# Tuning a nanobody against a ComF family protein

The target is a ComF family protein from Cyanophyceae, possibly a single domain of it.

Target sequence: MRQRQRYWRGSLPLFPWGYYQQDLKRAIATMKYNNQPELGALFGQWLALSWLESRIVERLPLQIVPVPLHRDKLKSRGFNQAALIAEGFCRALELPLAPAGLIRQRPTQSMFHLSLTERQANLENAFCLGHGLERQRWLLLCDDIYTTGTTARSAATVLRKAGYKVLGIITVAVALPDQLADPTVKAASIKASVHSTTAP

Starting nanobody, numbered sequentially rather than by an antibody scheme: QGQLVESGGGLVQPGGSLRLSCADAGSFNRFTVLAWYRQAPGKERELVARIIGRTNITYADFVKGRFTISRDNAKSTLYLQMNSLKPEDTAMYYCARRDIRRLGSEYYWGQGTRVTVSA

Every structure and outcome here is a computed prediction, and none comes from an experiment.

## Step 1: Arg50, Arg101 and Arg102

The nanobody receives lysine in place of Arg50 and leucine in place of both Arg101 and Arg102. It underperforms the starting design in silico by a wide margin.

Arg50 originally forms a salt bridge with the target's Glu94, while the other two arginines lie by its Gln45. The variant has no reliable binding pose to inspect, so the starting sequence remains the working design.

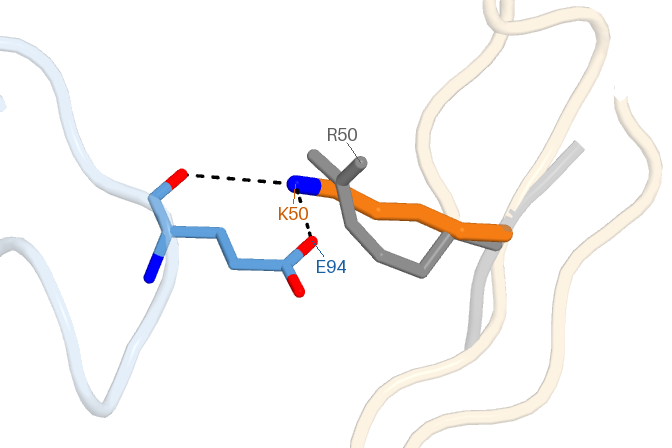
Lysine in place of Arg50 near target Glu94, with the old side chain gray, the new one orange and the target blue. The close-ups each come from a single predicted structure, whose polar contacts are dashed; some don't hold up in repeat predictions, and the text doesn't count them.

## Step 2: Val33

Arginine in place of Val33, in CDR1, is predicted to destabilize the complex severely.

Valine only grazes the target's Glu94. Arginine could in principle pair with that acid, yet the nanobody no longer docks convincingly. Perhaps the position lacks room for a long side chain. Valine stays.

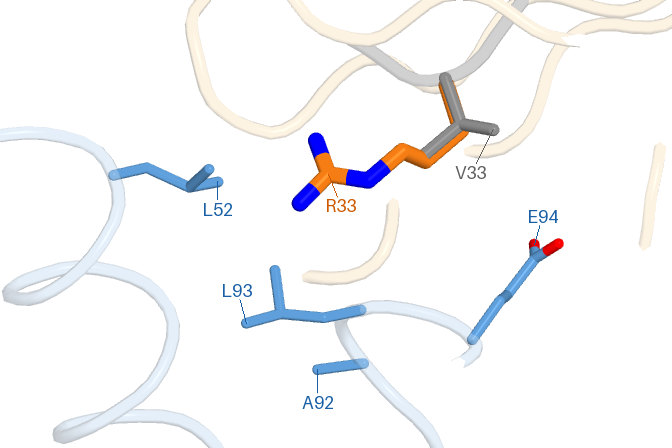
Arginine in place of Val33, overlaid on the earlier pose, with target Leu52, Ala92, Leu93 and Glu94.

## Step 3: Thr55, Asn56 and Tyr107

With lysine in place of both Thr55 and Asn56, and histidine in place of Tyr107, the nanobody greatly underperforms in silico.

In the working design, Thr55 hydrogen-bonds to target Glu58 and Tyr107 to target Glu94. Disturbing either bond could be costly, but the new pose is too uncertain to tell. All three mutations are dropped.

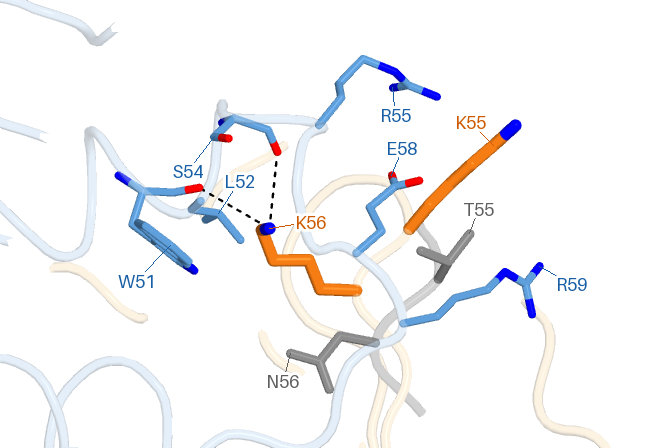
Lysines in place of Thr55 and Asn56, near target Arg55, Glu58 and Arg59.

## Step 4: Arg30

Phenylalanine in place of Arg30 is predicted to destabilize the complex strongly and is discarded.

The arginine rests against the target's Glu53, whereas the variant finds no dependable placement. A bulky, rigid ring may fit this spot poorly.

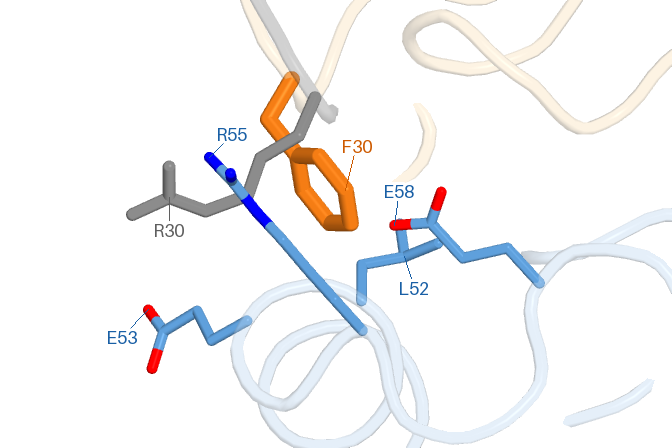
Phenylalanine in place of Arg30, overlaid on the earlier pose, beside target Leu52 and Glu53.

## Step 5: Arg30, Arg50 and Tyr107

This step puts leucine in place of Arg30, lysine in place of Arg50 and asparagine in place of Tyr107. The result heavily underperforms in silico and is set aside.

Arg50 and Tyr107 both hold the target's Glu94, so that grip may suffer. With no trustworthy pose, the cause stays open.

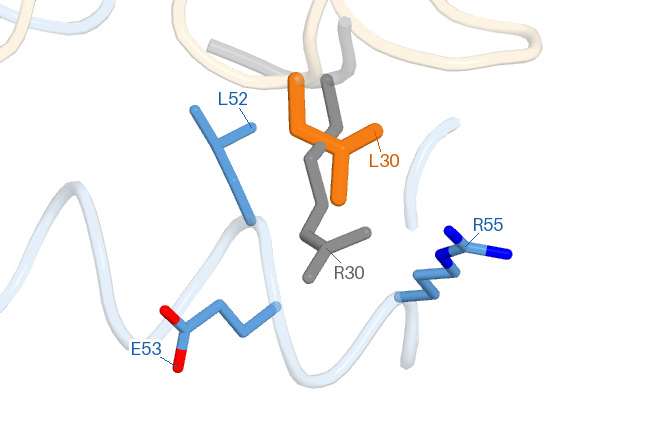
Leucine in place of Arg30, overlaid on the earlier pose, with target Leu52, Glu53 and Arg55.

## Step 6: Thr55, Arg98 and Tyr107

Tyrosine in place of Thr55, lysine in place of Arg98 and serine in place of Tyr107 are together predicted to destabilize the complex greatly. None is kept.

Arg98 normally makes a salt bridge to target Glu94 and a hydrogen bond to the backbone of target Ala92. Lysine keeps the charge but lacks arginine's forked tip, which may be needed to reach both. The variant's own contacts are unresolved.

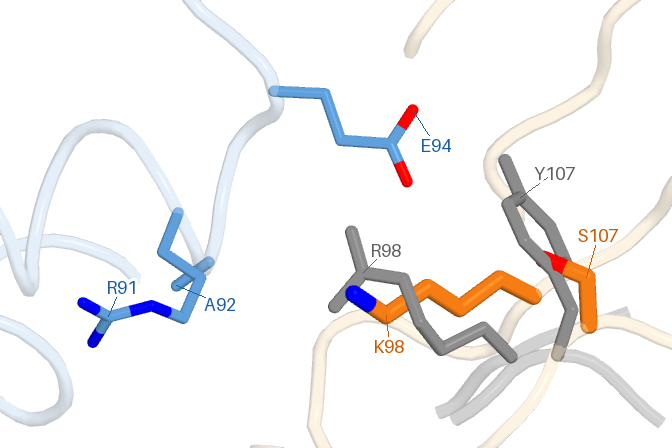
Lysine in place of Arg98 and serine in place of Tyr107, with target Arg91, Ala92 and Glu94.

## Step 7: Arg30, Arg54 and Thr55

Next come isoleucine in place of Arg30 and aspartate in place of both Arg54 and Thr55. The variant sharply underperforms in silico, leaving the working design unchanged.

The nanobody's Arg54 sits near the target's like-charged Arg55, where an acid might seem helpful. But target Glu58, the partner of Thr55, could repel the aspartates. No credible pose emerges to test that idea.

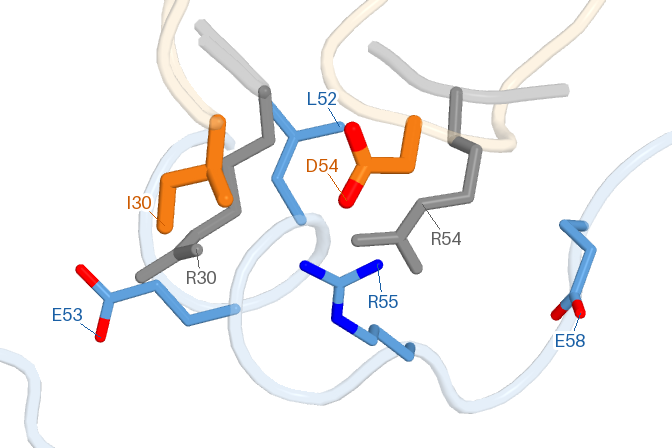
Isoleucine in place of Arg30 and aspartate in place of Arg54, with target Leu52, Glu53, Arg55 and Glu58.

## Step 8: Thr55, Asn56 and Leu103

With serine in place of Thr55, arginine in place of Asn56 and phenylalanine in place of Leu103, the nanobody outperforms in silico and becomes the working design.

Ser55 preserves the hydrogen bond to target Glu58, and Arg56 brushes target Glu58 and Leu95. Phe103 covers the target's Ala41, Leu42 and Gln45 as leucine does, although a backbone hydrogen bond to Gln45 disappears. The broader ring may suit this helical surface, but its effect is not isolated.

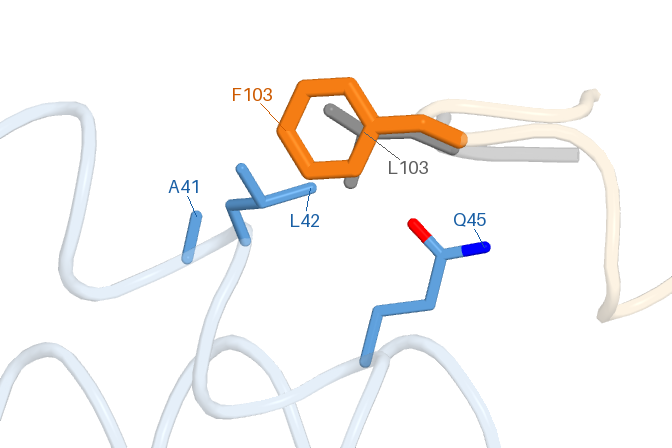
Phenylalanine in place of Leu103, with target Ala41, Leu42 and Gln45.

## Step 9: Arg30, Arg54 and Phe103

Isoleucine in place of Arg30, aspartate in place of Arg54 and leucine in place of Phe103 are predicted to destabilize the complex severely, and are dropped.

In the working design, Arg54 now forms a salt bridge with target Glu58, which aspartate cannot do. That loss may contribute, though the variant cannot be placed reliably.

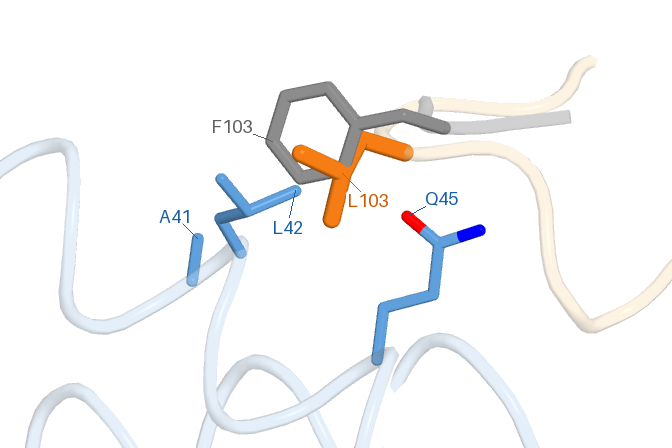
Leucine in place of Phe103, overlaid on the earlier pose, with target Ala41, Leu42 and Gln45.

## Step 10: Val33, Arg54 and Ile100

A variant carrying arginine in place of Val33, histidine in place of Arg54 and tyrosine in place of Ile100 greatly underperforms in silico and is discarded.

Ile100 nestles against the target's Leu49 and Ala92, where tyrosine may be too large. However, the new pose is uncertain, and Arg33 alone already fares badly in step 2.

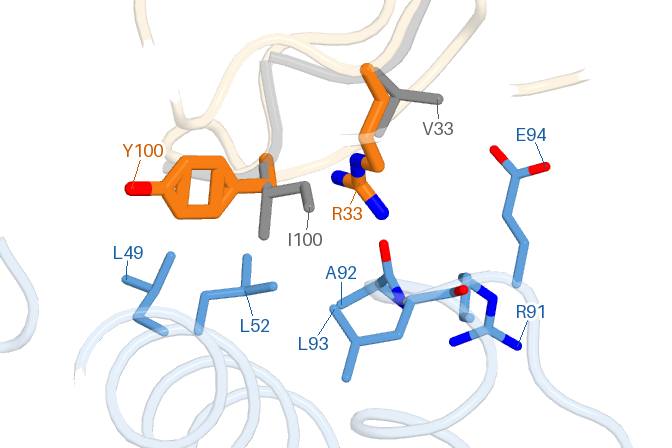
Tyrosine in place of Ile100 and arginine in place of Val33, overlaid on the earlier pose, near target Leu49, Ala92 and Glu94.

## Step 11: Arg54, Arg101 and Phe103

Lysine in place of Arg54, aspartate in place of Arg101 and serine in place of Phe103 are predicted to destabilize the complex.

Neither Lys54 nor Ser103 touches the target consistently, so their predecessors' salt bridge and ring packing are gone. Asp101 still meets target Leu49 but loses the backbone hydrogen bond to target Gln45. Any of these losses could matter, and the working design stands.

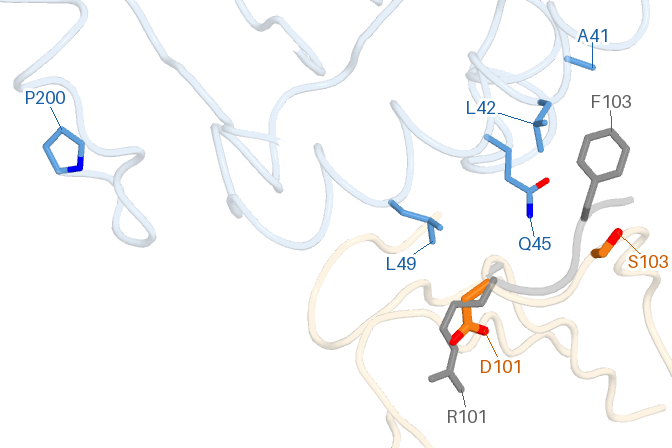
Aspartate in place of Arg101 and serine in place of Phe103, near target Ala41, Leu42, Gln45 and Leu49.

## Step 12: Arg101

On its own, leucine in place of Arg101 underperforms in silico, so arginine stays.

Both residues lean on target Leu49 and hydrogen-bond through their backbone to target Gln45. The contacts do not explain the difference.

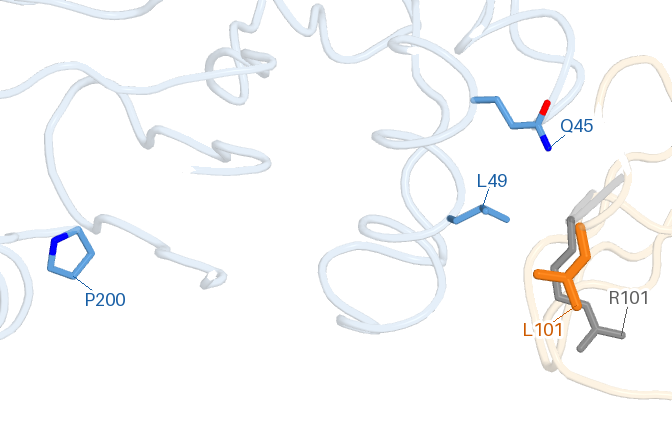
Leucine in place of Arg101, with target Gln45, Leu49 and Pro200.

## Step 13: Arg50, Ser55 and Ile100

The nanobody takes lysine in place of Arg50, isoleucine in place of Ser55 and asparagine in place of Ile100. The combination is predicted to destabilize the complex strongly and is not kept.

No clear pose emerges. Plausibly, isoleucine forfeits serine's hydrogen bond to target Glu58, while polar asparagine is a poor match for target Leu49 and Ala92.

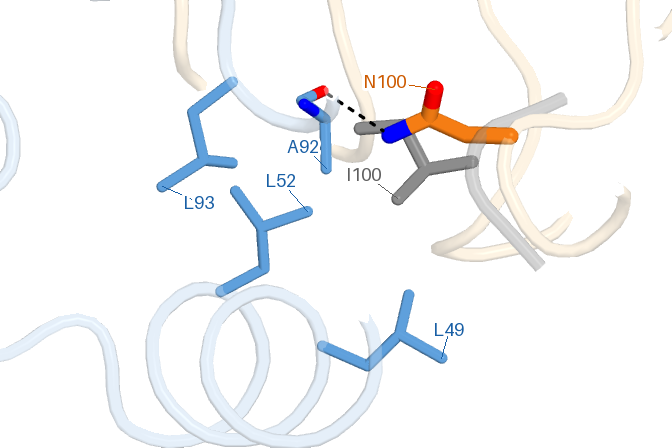
Asparagine in place of Ile100, with target Leu49, Leu52, Ala92 and Leu93.

## Step 14: Arg50, Arg54 and Ser55

Given valine in place of Arg50, tyrosine in place of Arg54 and glutamine in place of Ser55, the nanobody heavily underperforms in silico.

Val50 touches target Glu94 without the salt bridge, Tyr54 makes no lasting contact, and Gln55 only skims target Glu58 and Arg59. The nanobody's Asp61 also comes near the target's like-charged Glu134. CDR2 appears to lose its polar anchors, and the variant is dropped.

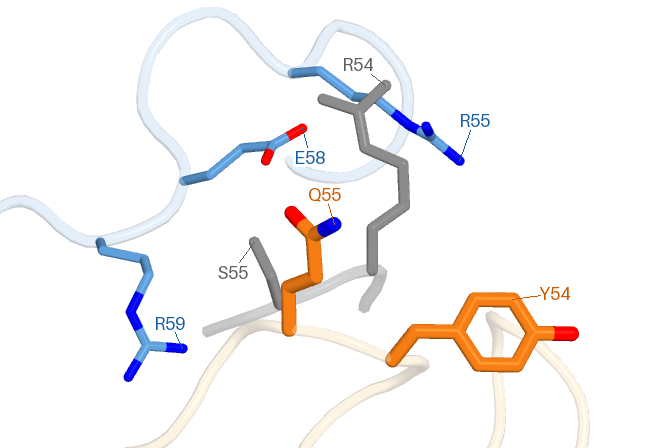
Glutamine in place of Ser55 and tyrosine in place of Arg54, with target Arg55, Glu58 and Arg59.

## Step 15: Arg30, Arg54 and Phe103

Isoleucine in place of Arg30, tyrosine in place of Arg54 and proline in place of Phe103 are predicted to destabilize the complex greatly. The working design is retained.

The mutations remove a charge paired with target Glu58 and the ring covering target Leu42, and proline may also distort CDR3. The pose is too doubtful to separate these effects.

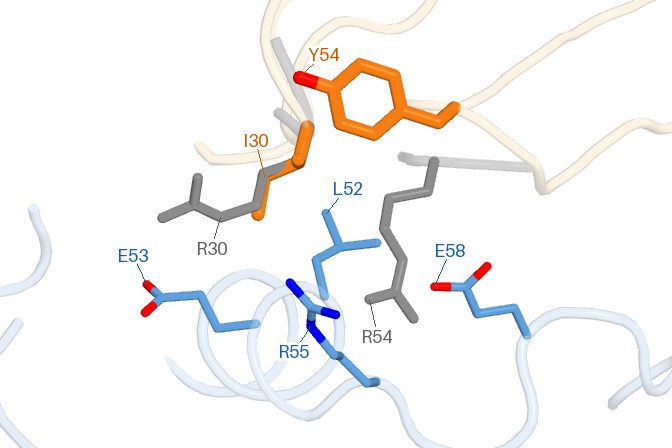
Isoleucine in place of Arg30 and tyrosine in place of Arg54, overlaid on the earlier pose, with target Leu52, Glu53, Arg55 and Glu58.

## Step 16: Arg30

On its own, isoleucine in place of Arg30 is predicted to stabilize the complex, and it joins the working design.

Where arginine now only grazes the target's Leu52 and Glu53, isoleucine sits snugly against both. Elsewhere, Arg54 gains a hydrogen bond to the backbone of target Leu52, and the backbones of Arg54 and Ser55 bond to target Glu58. The setbacks in steps 7, 9 and 15 therefore probably reflect the accompanying mutations, which always include replacing Arg54.

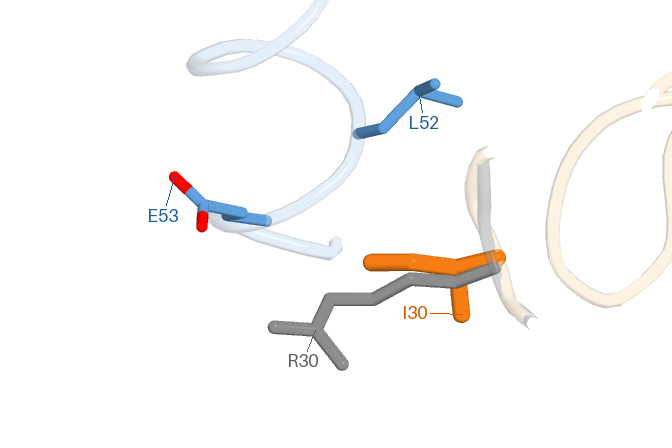
Isoleucine in place of Arg30, with target Leu52 and Glu53.

## Step 17: Phe31, Val33 and Arg101

With tyrosine in place of Phe31, alanine in place of Val33 and lysine in place of Arg101, the variant outperforms the working design in silico. All three mutations are kept.

Tyr31 still lies against target Leu49 and Glu53 and adds a hydrogen bond to Glu53. It gives up contact with target Leu52, which Ile100 picks up in exchange for Leu49. Lys101 keeps only the backbone bond to target Gln45, and Ala33, like valine, scarcely reaches target Glu94. The new hydrogen bond may help, but no single mutation can be credited.

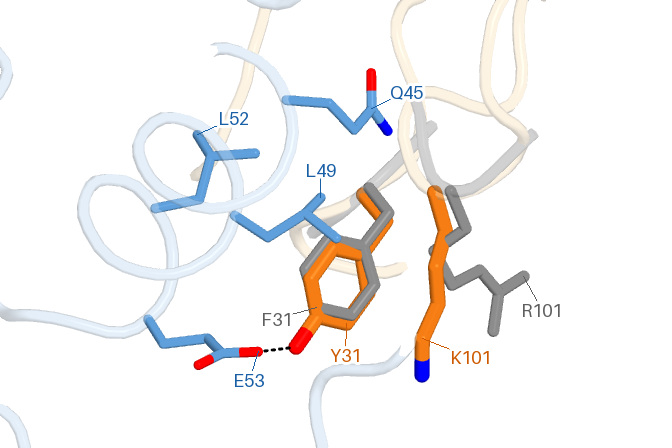
Tyrosine in place of Phe31 and lysine in place of Arg101, with target Gln45, Leu49, Leu52 and Glu53.

## What this target wants from a binder

The design from step 17 is the best overall. It far outperforms the start in silico, with a confidently predicted interface.

Final sequence: QGQLVESGGGLVQPGGSLRLSCADAGSFNIYTALAWYRQAPGKERELVARIIGRSRITYADFVKGRFTISRDNAKSTLYLQMNSLKPEDTAMYYCARRDIKRFGSEYYWGQGTRVTVSA

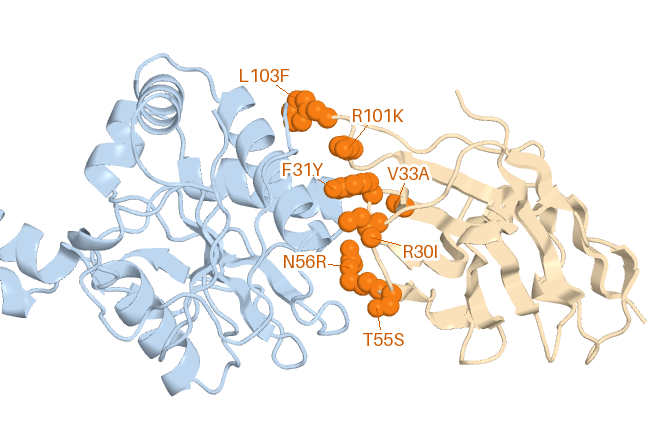
The final complex, with the target pale blue, the nanobody pale orange and side chains that differ from the start as orange spheres.

The predictions favor surrounding the target's loop residue Glu94 with salt bridges from Arg50 and Arg98 and a hydrogen bond from Tyr107. They also favor Arg54 against target Glu58, despite the like charge nearby, and Arg56, which ends up bonding to the backbone of target Leu93 and Glu94.

Along the target's helices, they favor branched hydrophobic side chains at nanobody positions 30 and 100, and aromatic rings at 31 and 103. The backbones of residues 100 and 101 hold target Gln45, and the better designs keep a positive side chain at 101.

The changes to avoid appear to be arginine at nanobody position 33, phenylalanine at 30 and leucine at 101, each of which underperforms in silico alone. Every variant replacing Arg50, Arg54, Arg98, Ile100 or Tyr107 also underperforms, though that evidence comes only from combined mutations.